The site on this target, the Integron Cassette Protein Hfx-Cass5 domain-containing protein from Gammaproteobacteria, posed a problem of mixed chemistry. Proline, methionine and aromatic rings lay among amides and charged groups, so a binder had to cover greasy surface without stranding polar atoms. Structures and outcomes alike came from comparing computed models, and nothing was measured.

Target sequence: MEIEEISKVEILDNEEMHIVLASGGKPGYQMIYREASEVYWDNERKSFKAPAPRKWSYADWFHHIVKVTHSCSIKLVLVNSTQWVNVPSEVKAGICAK

Starting design, a 73-residue helical minibinder: SRMLRRVRRELEELRREVEAYRGVSHLGESFLSFVEFLLEYAEENPAEARRYARMLREDFERFKRAVARARAQ

In silico complex, binder last:
């Protein structure tokens, strides 16, 4: 089980949510698309990313990514130093409530 | 090294083919991003880059078939 600290959760202007890893990730994370539709690794941003919401909320997408990565032996963890950029407080509350 | 040259050649061919699918979907963009990463990664890790390149080629061929099926509908 690989533990990956989340350095930042950011919602971009294109409405994608990015979960940025403090480590910068590993080459194999590029293969995440094999495990779930619409979950991708962004190597430039060093993040797992979700599409702009349609039916699911941002919190739903966050928890889905956590579940998908966990099935790949990757444990994503929020830490005190995690930065939240352009994330509404309601969304952050839903992510953290689990 | 000879492995590096072979890997680079395979990746350059893959990049050319993947480029034709730029903008088709997020997956198409991900393939292009991955190829460009592997070209850089291969400089220090040619054997590992070759393994990923082969996996990526396999996935890309599957993606091409899926796009072709969708366009035929």
């Amino acid at each position: 089980m690989e533990i990956e600290e989340i350095s930042k959760v950011e919602i971009l202007d294109n409405e994608e949510m990015h979960i940025v890893l403090a480590s910068g990730g590993k080459p194999g994370y590029q293969m995440i698309y094999r495990e779930a539709s619409e979950v991708y690794w962004d190597n430039e941003r060093k993040s797992f990313k979700a599409p702009a919401p349609r039916k699911w909320s941002y919190a739903d997408w966050f928890h889905h990514i956590v579940k998908v990565t966990h099935s790949c032996s990757i444990k994503l963890v929020l830490v005190n130093s995690t930065q939240w950029v352009n994330v509404p407080s309601e969304v952050k509350a839903g992510i953290c409530a689990k | 090294s000879r492995m590096l040259r072979r890997v680079r050649r395979e990746l350059e061919e893959l990049r050319r083919e993947v480029e034709a699918y730029r903008g088709v979907s997020h997956l198409g963009e991900s393939f292009l991003s991955f190829v460009e990463f592997l070209l850089e990664y291969a400089e220090e890790n040619p054997a590992e880059a070759r393994r990923y390149a082969r996996m990526l080629r396999e996935d890309f061929e599957r993606f091409k078939r899926a796009v072709a099926r969708a366009r035929a509908q």

Helices 2 and 3 of the binder formed the interface. Each candidate was built on the current lead and compared with it, beginning with the starting design.

## Candidate 1: F37W+Y52F

Binder F37 rested on target P27 and N43, while binder Y52 lay against target P27 and G28 and hydrogen-bonded to the G28 backbone. In the models, F37W+Y52F appeared to compromise binding. Both new rings kept their packing partners, but phenylalanine has no hydroxyl and the hydrogen bond vanished. That was a plausible cause, though the bulkier tryptophan may have contributed.

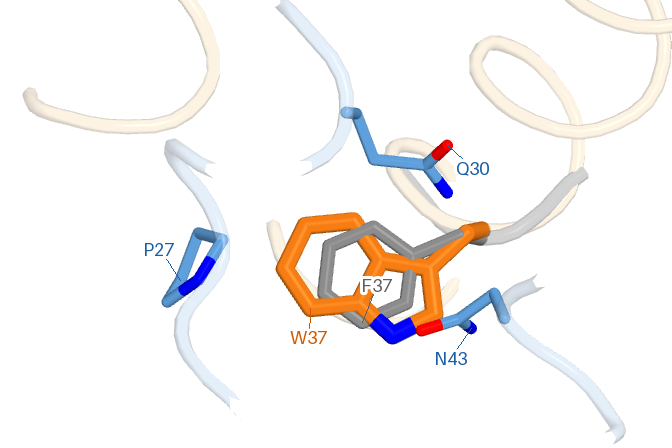
F37W near target P27, Q30 and N43, with the old side chain gray, the new one orange and target residues blue. Each close-up shows one of several predicted models, with close polar atoms joined by dashes; the text counts only contacts that most of the models share.

## Candidate 2: Y41E

Y41E replaced a helix 2 ring that leaned on target P27. The computed verdict was detrimental. The glutamate made no steady target contact, probably because a flexible, charged side chain cannot match the flat face that tyrosine offers a proline.

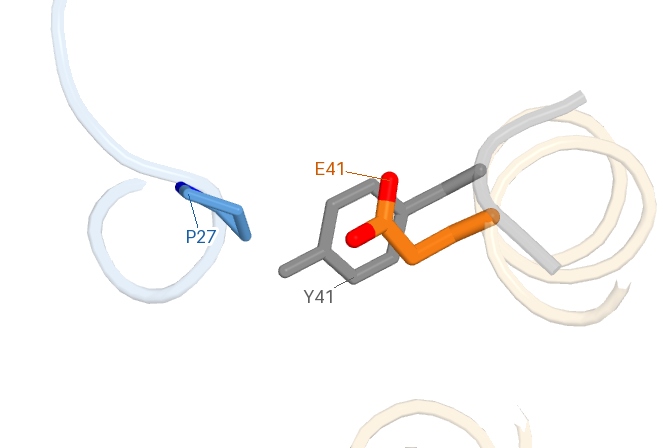
Y41E beside target P27.

## Candidate 3: F31P+M55E

Binder F31 touched target Y33, and binder M55 lay against target M31 and R34. F31P+M55E was predicted to make the design bind far worse, and the complex could not be modelled with confidence. Proline may have distorted helix 2, while glutamate put a charge where methionine had met nonpolar surface.

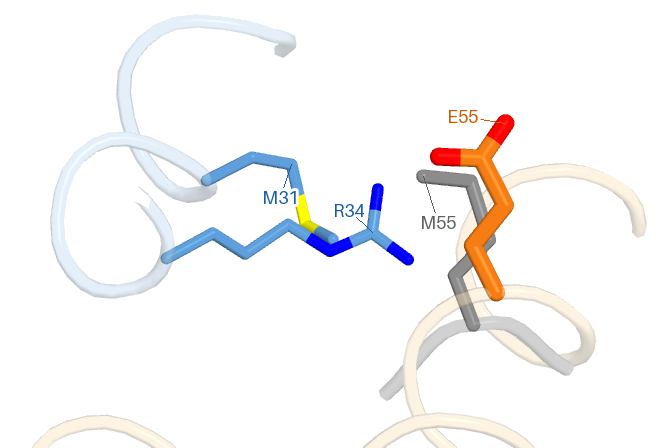
M55E with target M31 and R34.

## Candidate 4: F37T+Y52H

F37T+Y52H changed two binder rings around target P27, including the tyrosine bonded to target G28. Given these mutations, the expected binding was diminished. T37 hydrogen-bonded to target Q30 and N43, and binder S33 also bonded to Q30. However, H52 merely touched G28, and binder E58 lost its salt bridge to target R34. The new polar contacts apparently did not repay the losses.

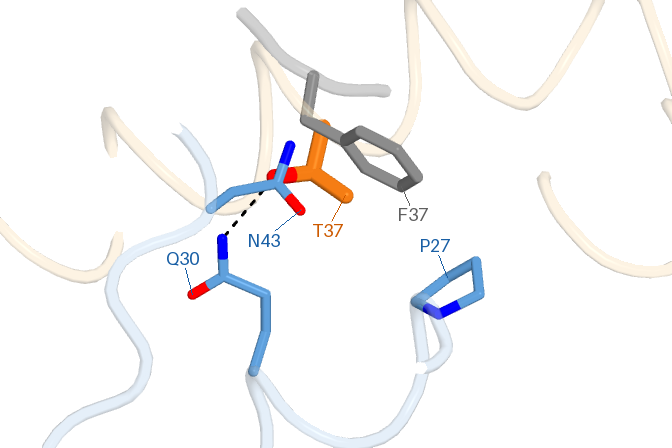
F37T among target P27, Q30 and N43.

## Candidate 5: F34M+F37M

Binder F34 covered target Q30 and M31, one helical turn from F37 and its contacts with target P27 and N43. F34M+F37M appeared to compromise predicted binding severely. No reliable bound arrangement emerged. Methionine retains hydrophobicity, so shape or rigidity may have been what was missing.

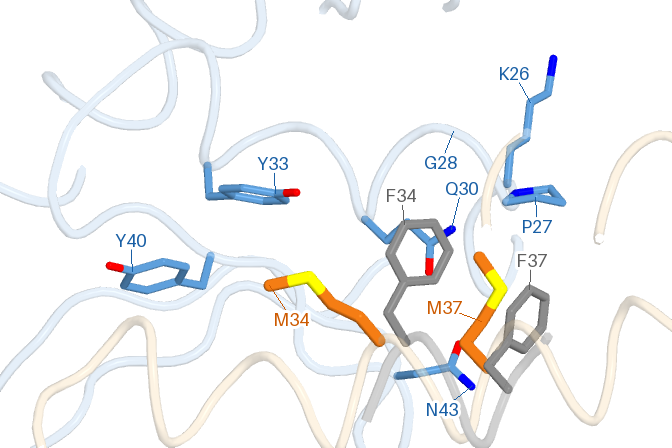
F34M and F37M, with target residues including P27, Q30, Y33 and N43.

## Candidate 6: F34N+F37M

F34N+F37M replaced the same binder rings, which spanned target P27, Q30, M31 and N43. The modelled effect was detrimental. N34 touched Q30 but not M31, while M37 reached P27, Q30 and N43. Binder F31 left target Y33, and binder Y52 lost its hydrogen bond, suggesting a shifted fit. The contacts did not explain why asparagine fared less badly than methionine at position 34.

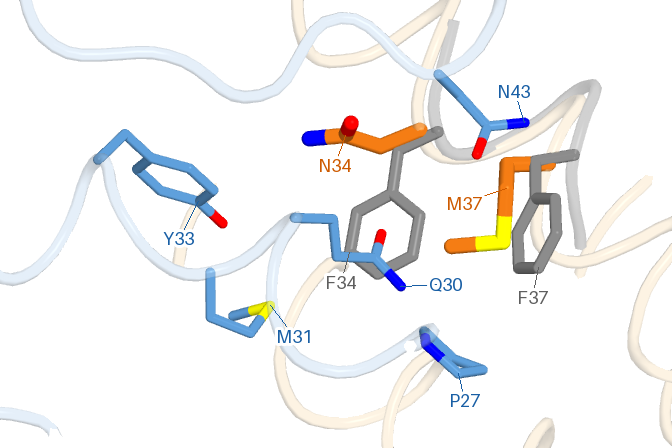
F34N and F37M near target P27, Q30, M31, Y33 and N43.

## Candidate 7: F34T+D59L

Besides F34, which sat over target Q30 and M31, this candidate changed binder D59, which hydrogen-bonded to target Y33 and formed a salt bridge with target R34. F34T+D59L made the predicted binding far worse and left the placement uncertain. Leucine can make neither polar interaction, and threonine covers less surface than phenylalanine, so either mutation could have been responsible.

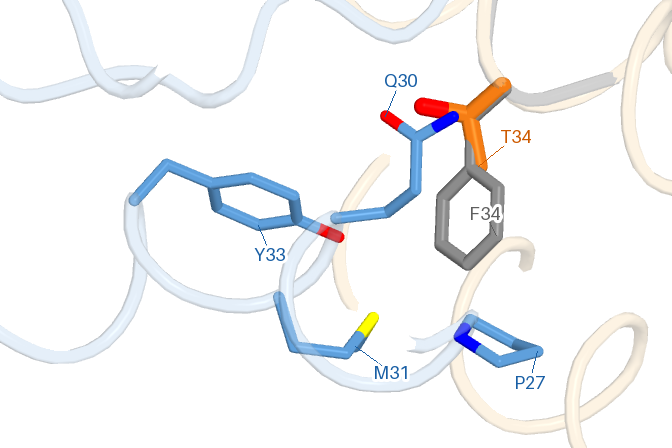
F34T laid onto the earlier design's pose, with target P27, Q30, M31 and Y33.

## Candidate 8: F34V+F37V

F34V+F37V put small, branched side chains in place of the rings over target P27, Q30, M31 and N43. The expected binding was essentially unaltered, and the current lead stayed. Both valines touched Q30, and V37 kept N43. Binder Y52 moved from P27 to M31 and lost its hydrogen bond, and binder E58 lost its salt bridge. The contacts did not explain this tolerance, but the rings were evidently not indispensable in every combination.

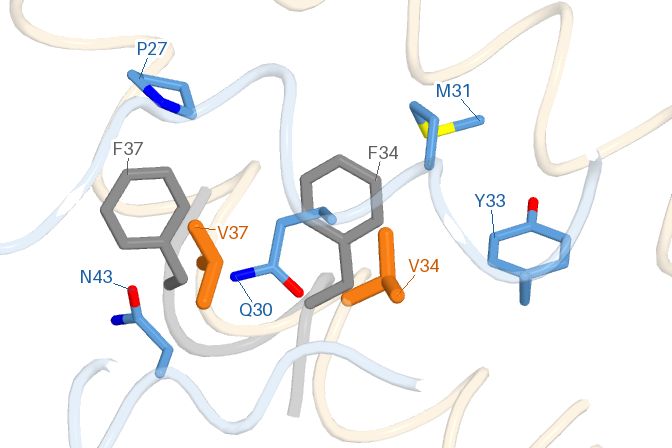
F34V and F37V near target P27, Q30, M31, Y33 and N43.

## Candidate 9: F31P

F31P alone replaced a binder ring that lay on target Y33. It appeared to weaken binding in the models. The proline had no steady target contact, and nearby binder H26 and L27 lost their hold on target Y40 and Y33, consistent with a disturbed helix. The setback was smaller than with F31P+M55E, implying that M55E had added harm.

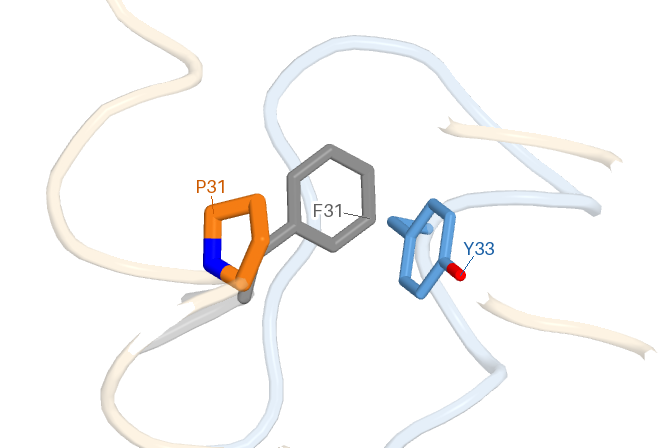
F31P beside target Y33.

## Candidate 10: A20E+R22K

A20E+R22K changed two helix 1 residues, neither in steady contact with the target. The computed verdict was beneficial, and this became the current lead, with both mutations carried forward. Neither new side chain engaged the target, although binder F37 now touched target Q30. Any effect was presumably indirect, and the contacts offered no clear explanation.

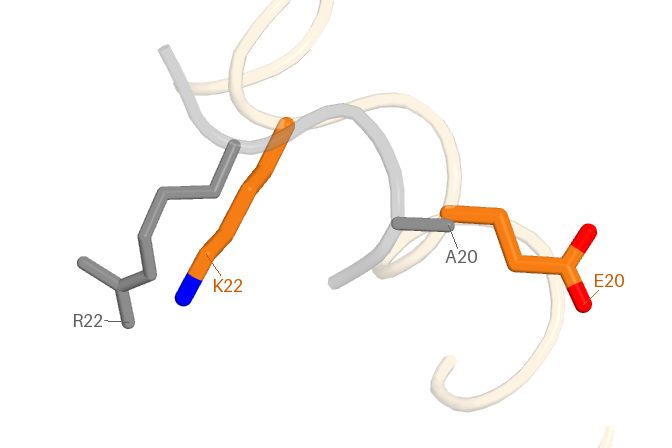
A20E and R22K, with no target residue close enough to be drawn.

## Candidate 11: F34L+L56R

Binder F34 lay on target Q30 and M31, whereas binder L56 only grazed target Y33. With F34L+L56R, the design was predicted to bind far worse, and no dependable complex was obtained. Arginine may have been repelled by target R34 or crowded the helices, but its effect could not be separated from that of the leucine.

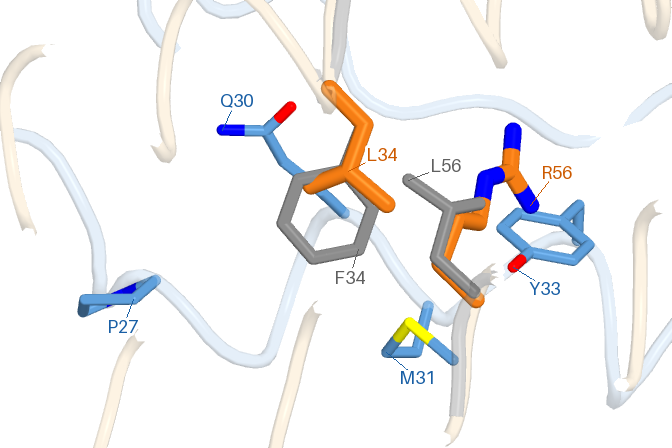
F34L and L56R laid onto the earlier design's pose, with target P27, Q30, M31 and Y33.

## Candidate 12: S30K+A66E

Binder S30 touched target Y40, and binder A66 had no steady target partner. Given S30K+A66E, the expected binding was improved, and both mutations entered the current lead. K30 kept the Y40 contact and hydrogen-bonded to the backbone of target W41, despite approaching the like charge of target K49. Lysine's reach was the likelier explanation, since E66 stayed clear of the target, but neither mutation was tested alone.

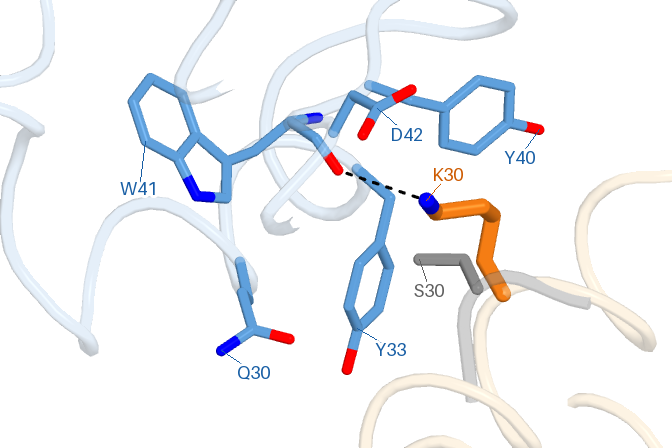
S30K with target Q30, Y33, Y40, W41 and D42.

## Candidate 13: F37V

In the current lead, binder F37 rested on target P27 and Q30. F37V appeared to compromise predicted binding heavily. Valine touched P27 and N43, but binder K30 and Y52 both lost their hydrogen bonds to the target backbone. The ring may have steadied this particular fit. Valine had been tolerated alongside F34V in the starting design, so its cost seemed to depend on context.

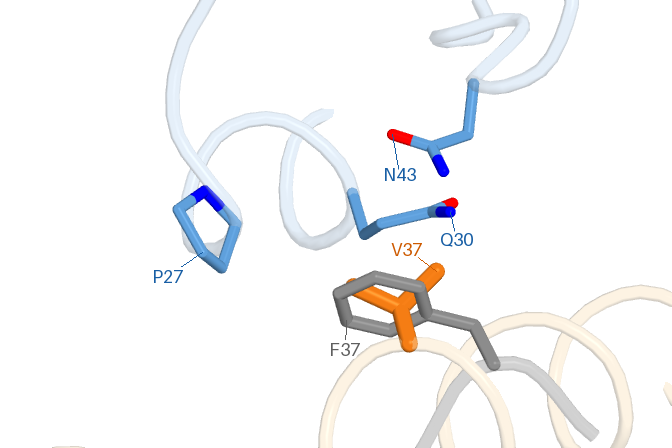
F37V near target P27, Q30 and N43.

## Candidate 14: F37S

F37S swapped the same ring, over target P27 and Q30, for a small polar group. The modelled effect was strongly detrimental. Serine hydrogen-bonded to Q30 but gave up the packing, and binder Y52 again lost its bond to target G28. An exposed hydrogen bond was probably poor compensation, because water competes for it.

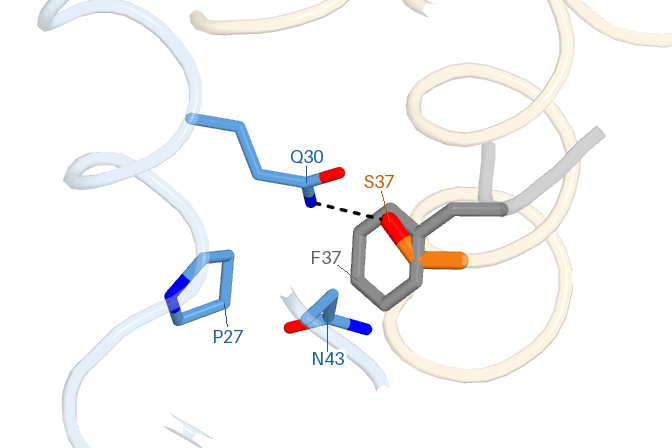
F37S near target P27, Q30 and N43.

## Candidate 15: K30E+Y52M

Binder K30 lay on target Y40 and bonded to the W41 backbone, close to target K49. Binder Y52 covered target P27, G28 and M31 and bonded to the G28 backbone. K30E+Y52M made the design bind far worse in the prediction. E30 gained a salt bridge to K49, but M52 only brushed P27 and G28, and both backbone bonds disappeared. Charge pairing apparently could not offset the combined losses.

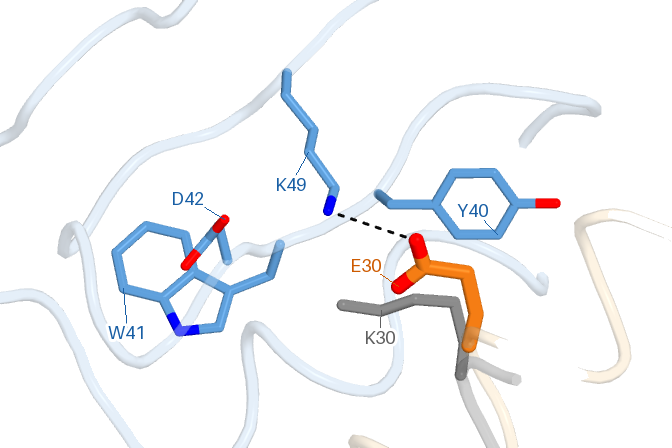
K30E with target Y40, W41, D42 and K49.

## Candidate 16: M55L

Binder M55 nestled against target M31 and R34, with a backbone hydrogen bond to the latter. Given M55L, the expected binding was sharply diminished, and the binder could not be placed confidently. Leucine is similarly hydrophobic but shorter and branched, so the position probably suited methionine's slender, flexible chain.

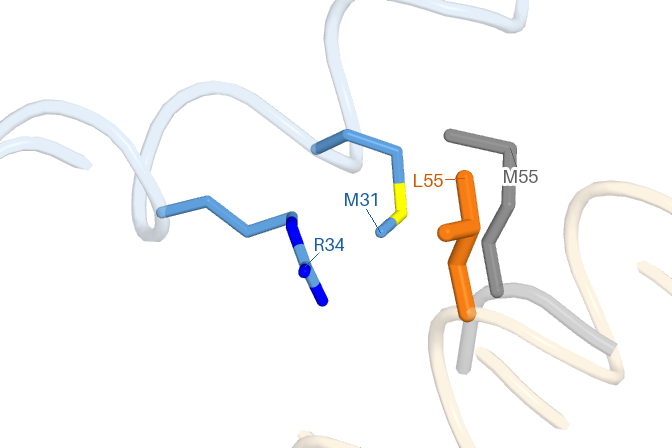
M55L with target M31 and R34.

## Candidate 17: K22R+K30S

K22R+K30S restored two starting residues, replacing a lysine with no steady target contact and the lysine that engaged target Y40 and W41. The pair appeared to weaken modelled binding. R22 stayed off the target, while S30 kept Y40 but lost the W41 bond. This supported a role for K30, without excluding one for position 22.

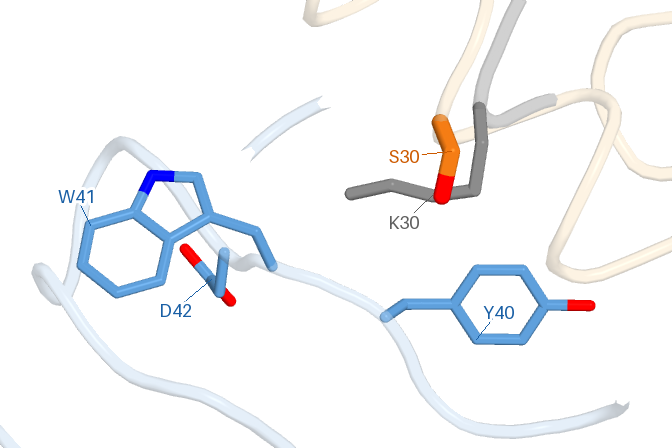
K30S with target Y40, W41 and D42.

## Candidate 18: H26S

H26S shortened a helix 2 side chain that leaned on target Y40. The computed verdict was strongly beneficial, and this became the current lead. Serine kept the contact and added a hydrogen bond to Y40, as did the backbone of binder L27. Binder K30 also gained a hydrogen bond to target Q30 and packing against Y33. The smaller residue probably let this end of the helix settle closer.

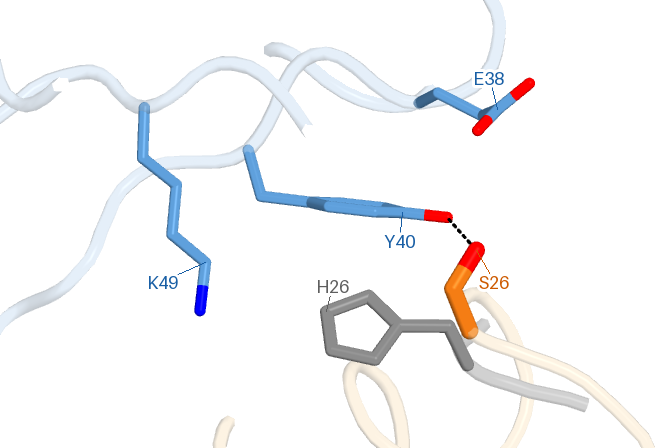
H26S with target E38, Y40 and K49.

## What this target wants

The best design carried A20E+R22K+H26S+S30K+A66E. It had a confidently modelled interface and was predicted to bind far better than the start.

Final sequence: SRMLRRVRRELEELRREVEEYKGVSSLGEKFLSFVEFLLEYAEENPAEARRYARMLREDFERFKREVARARAQ

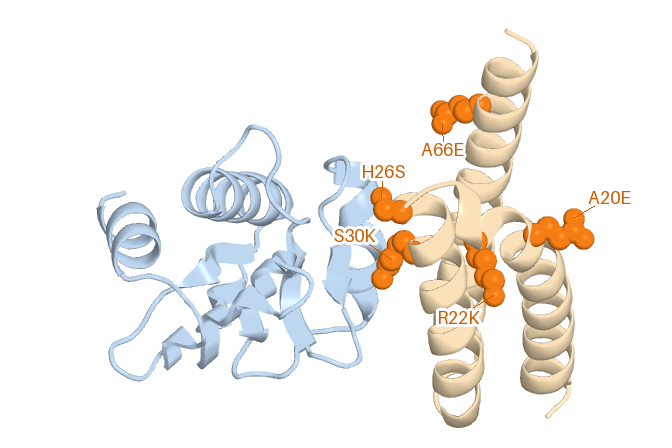
The final complex, with the target pale blue, the binder pale orange and side chains that differ from the start as orange spheres.

Around target Y40 and W41, the predictions favored a small hydrogen-bonding residue at binder position 26 and a long donor such as lysine at 30. Around target P27, they favored aromatic binder residues F37, Y41 and Y52, with the Y52 hydroxyl reaching the G28 backbone. Binder F34 and the unbranched M55 covered target M31, although the evidence for F34 came only from paired mutations. Binder L27 and F31 lay on target Y33, and the acidic D59 linked Y33 and R34, though it was never changed alone.

The predictions argued against proline within helix 2, against leucine or an acid at 55, and against trading the rings around target P27 for polar side chains, even when a new hydrogen bond resulted. They also called for caution in shrinking F37, since a substitution tolerated in one background was costly in another.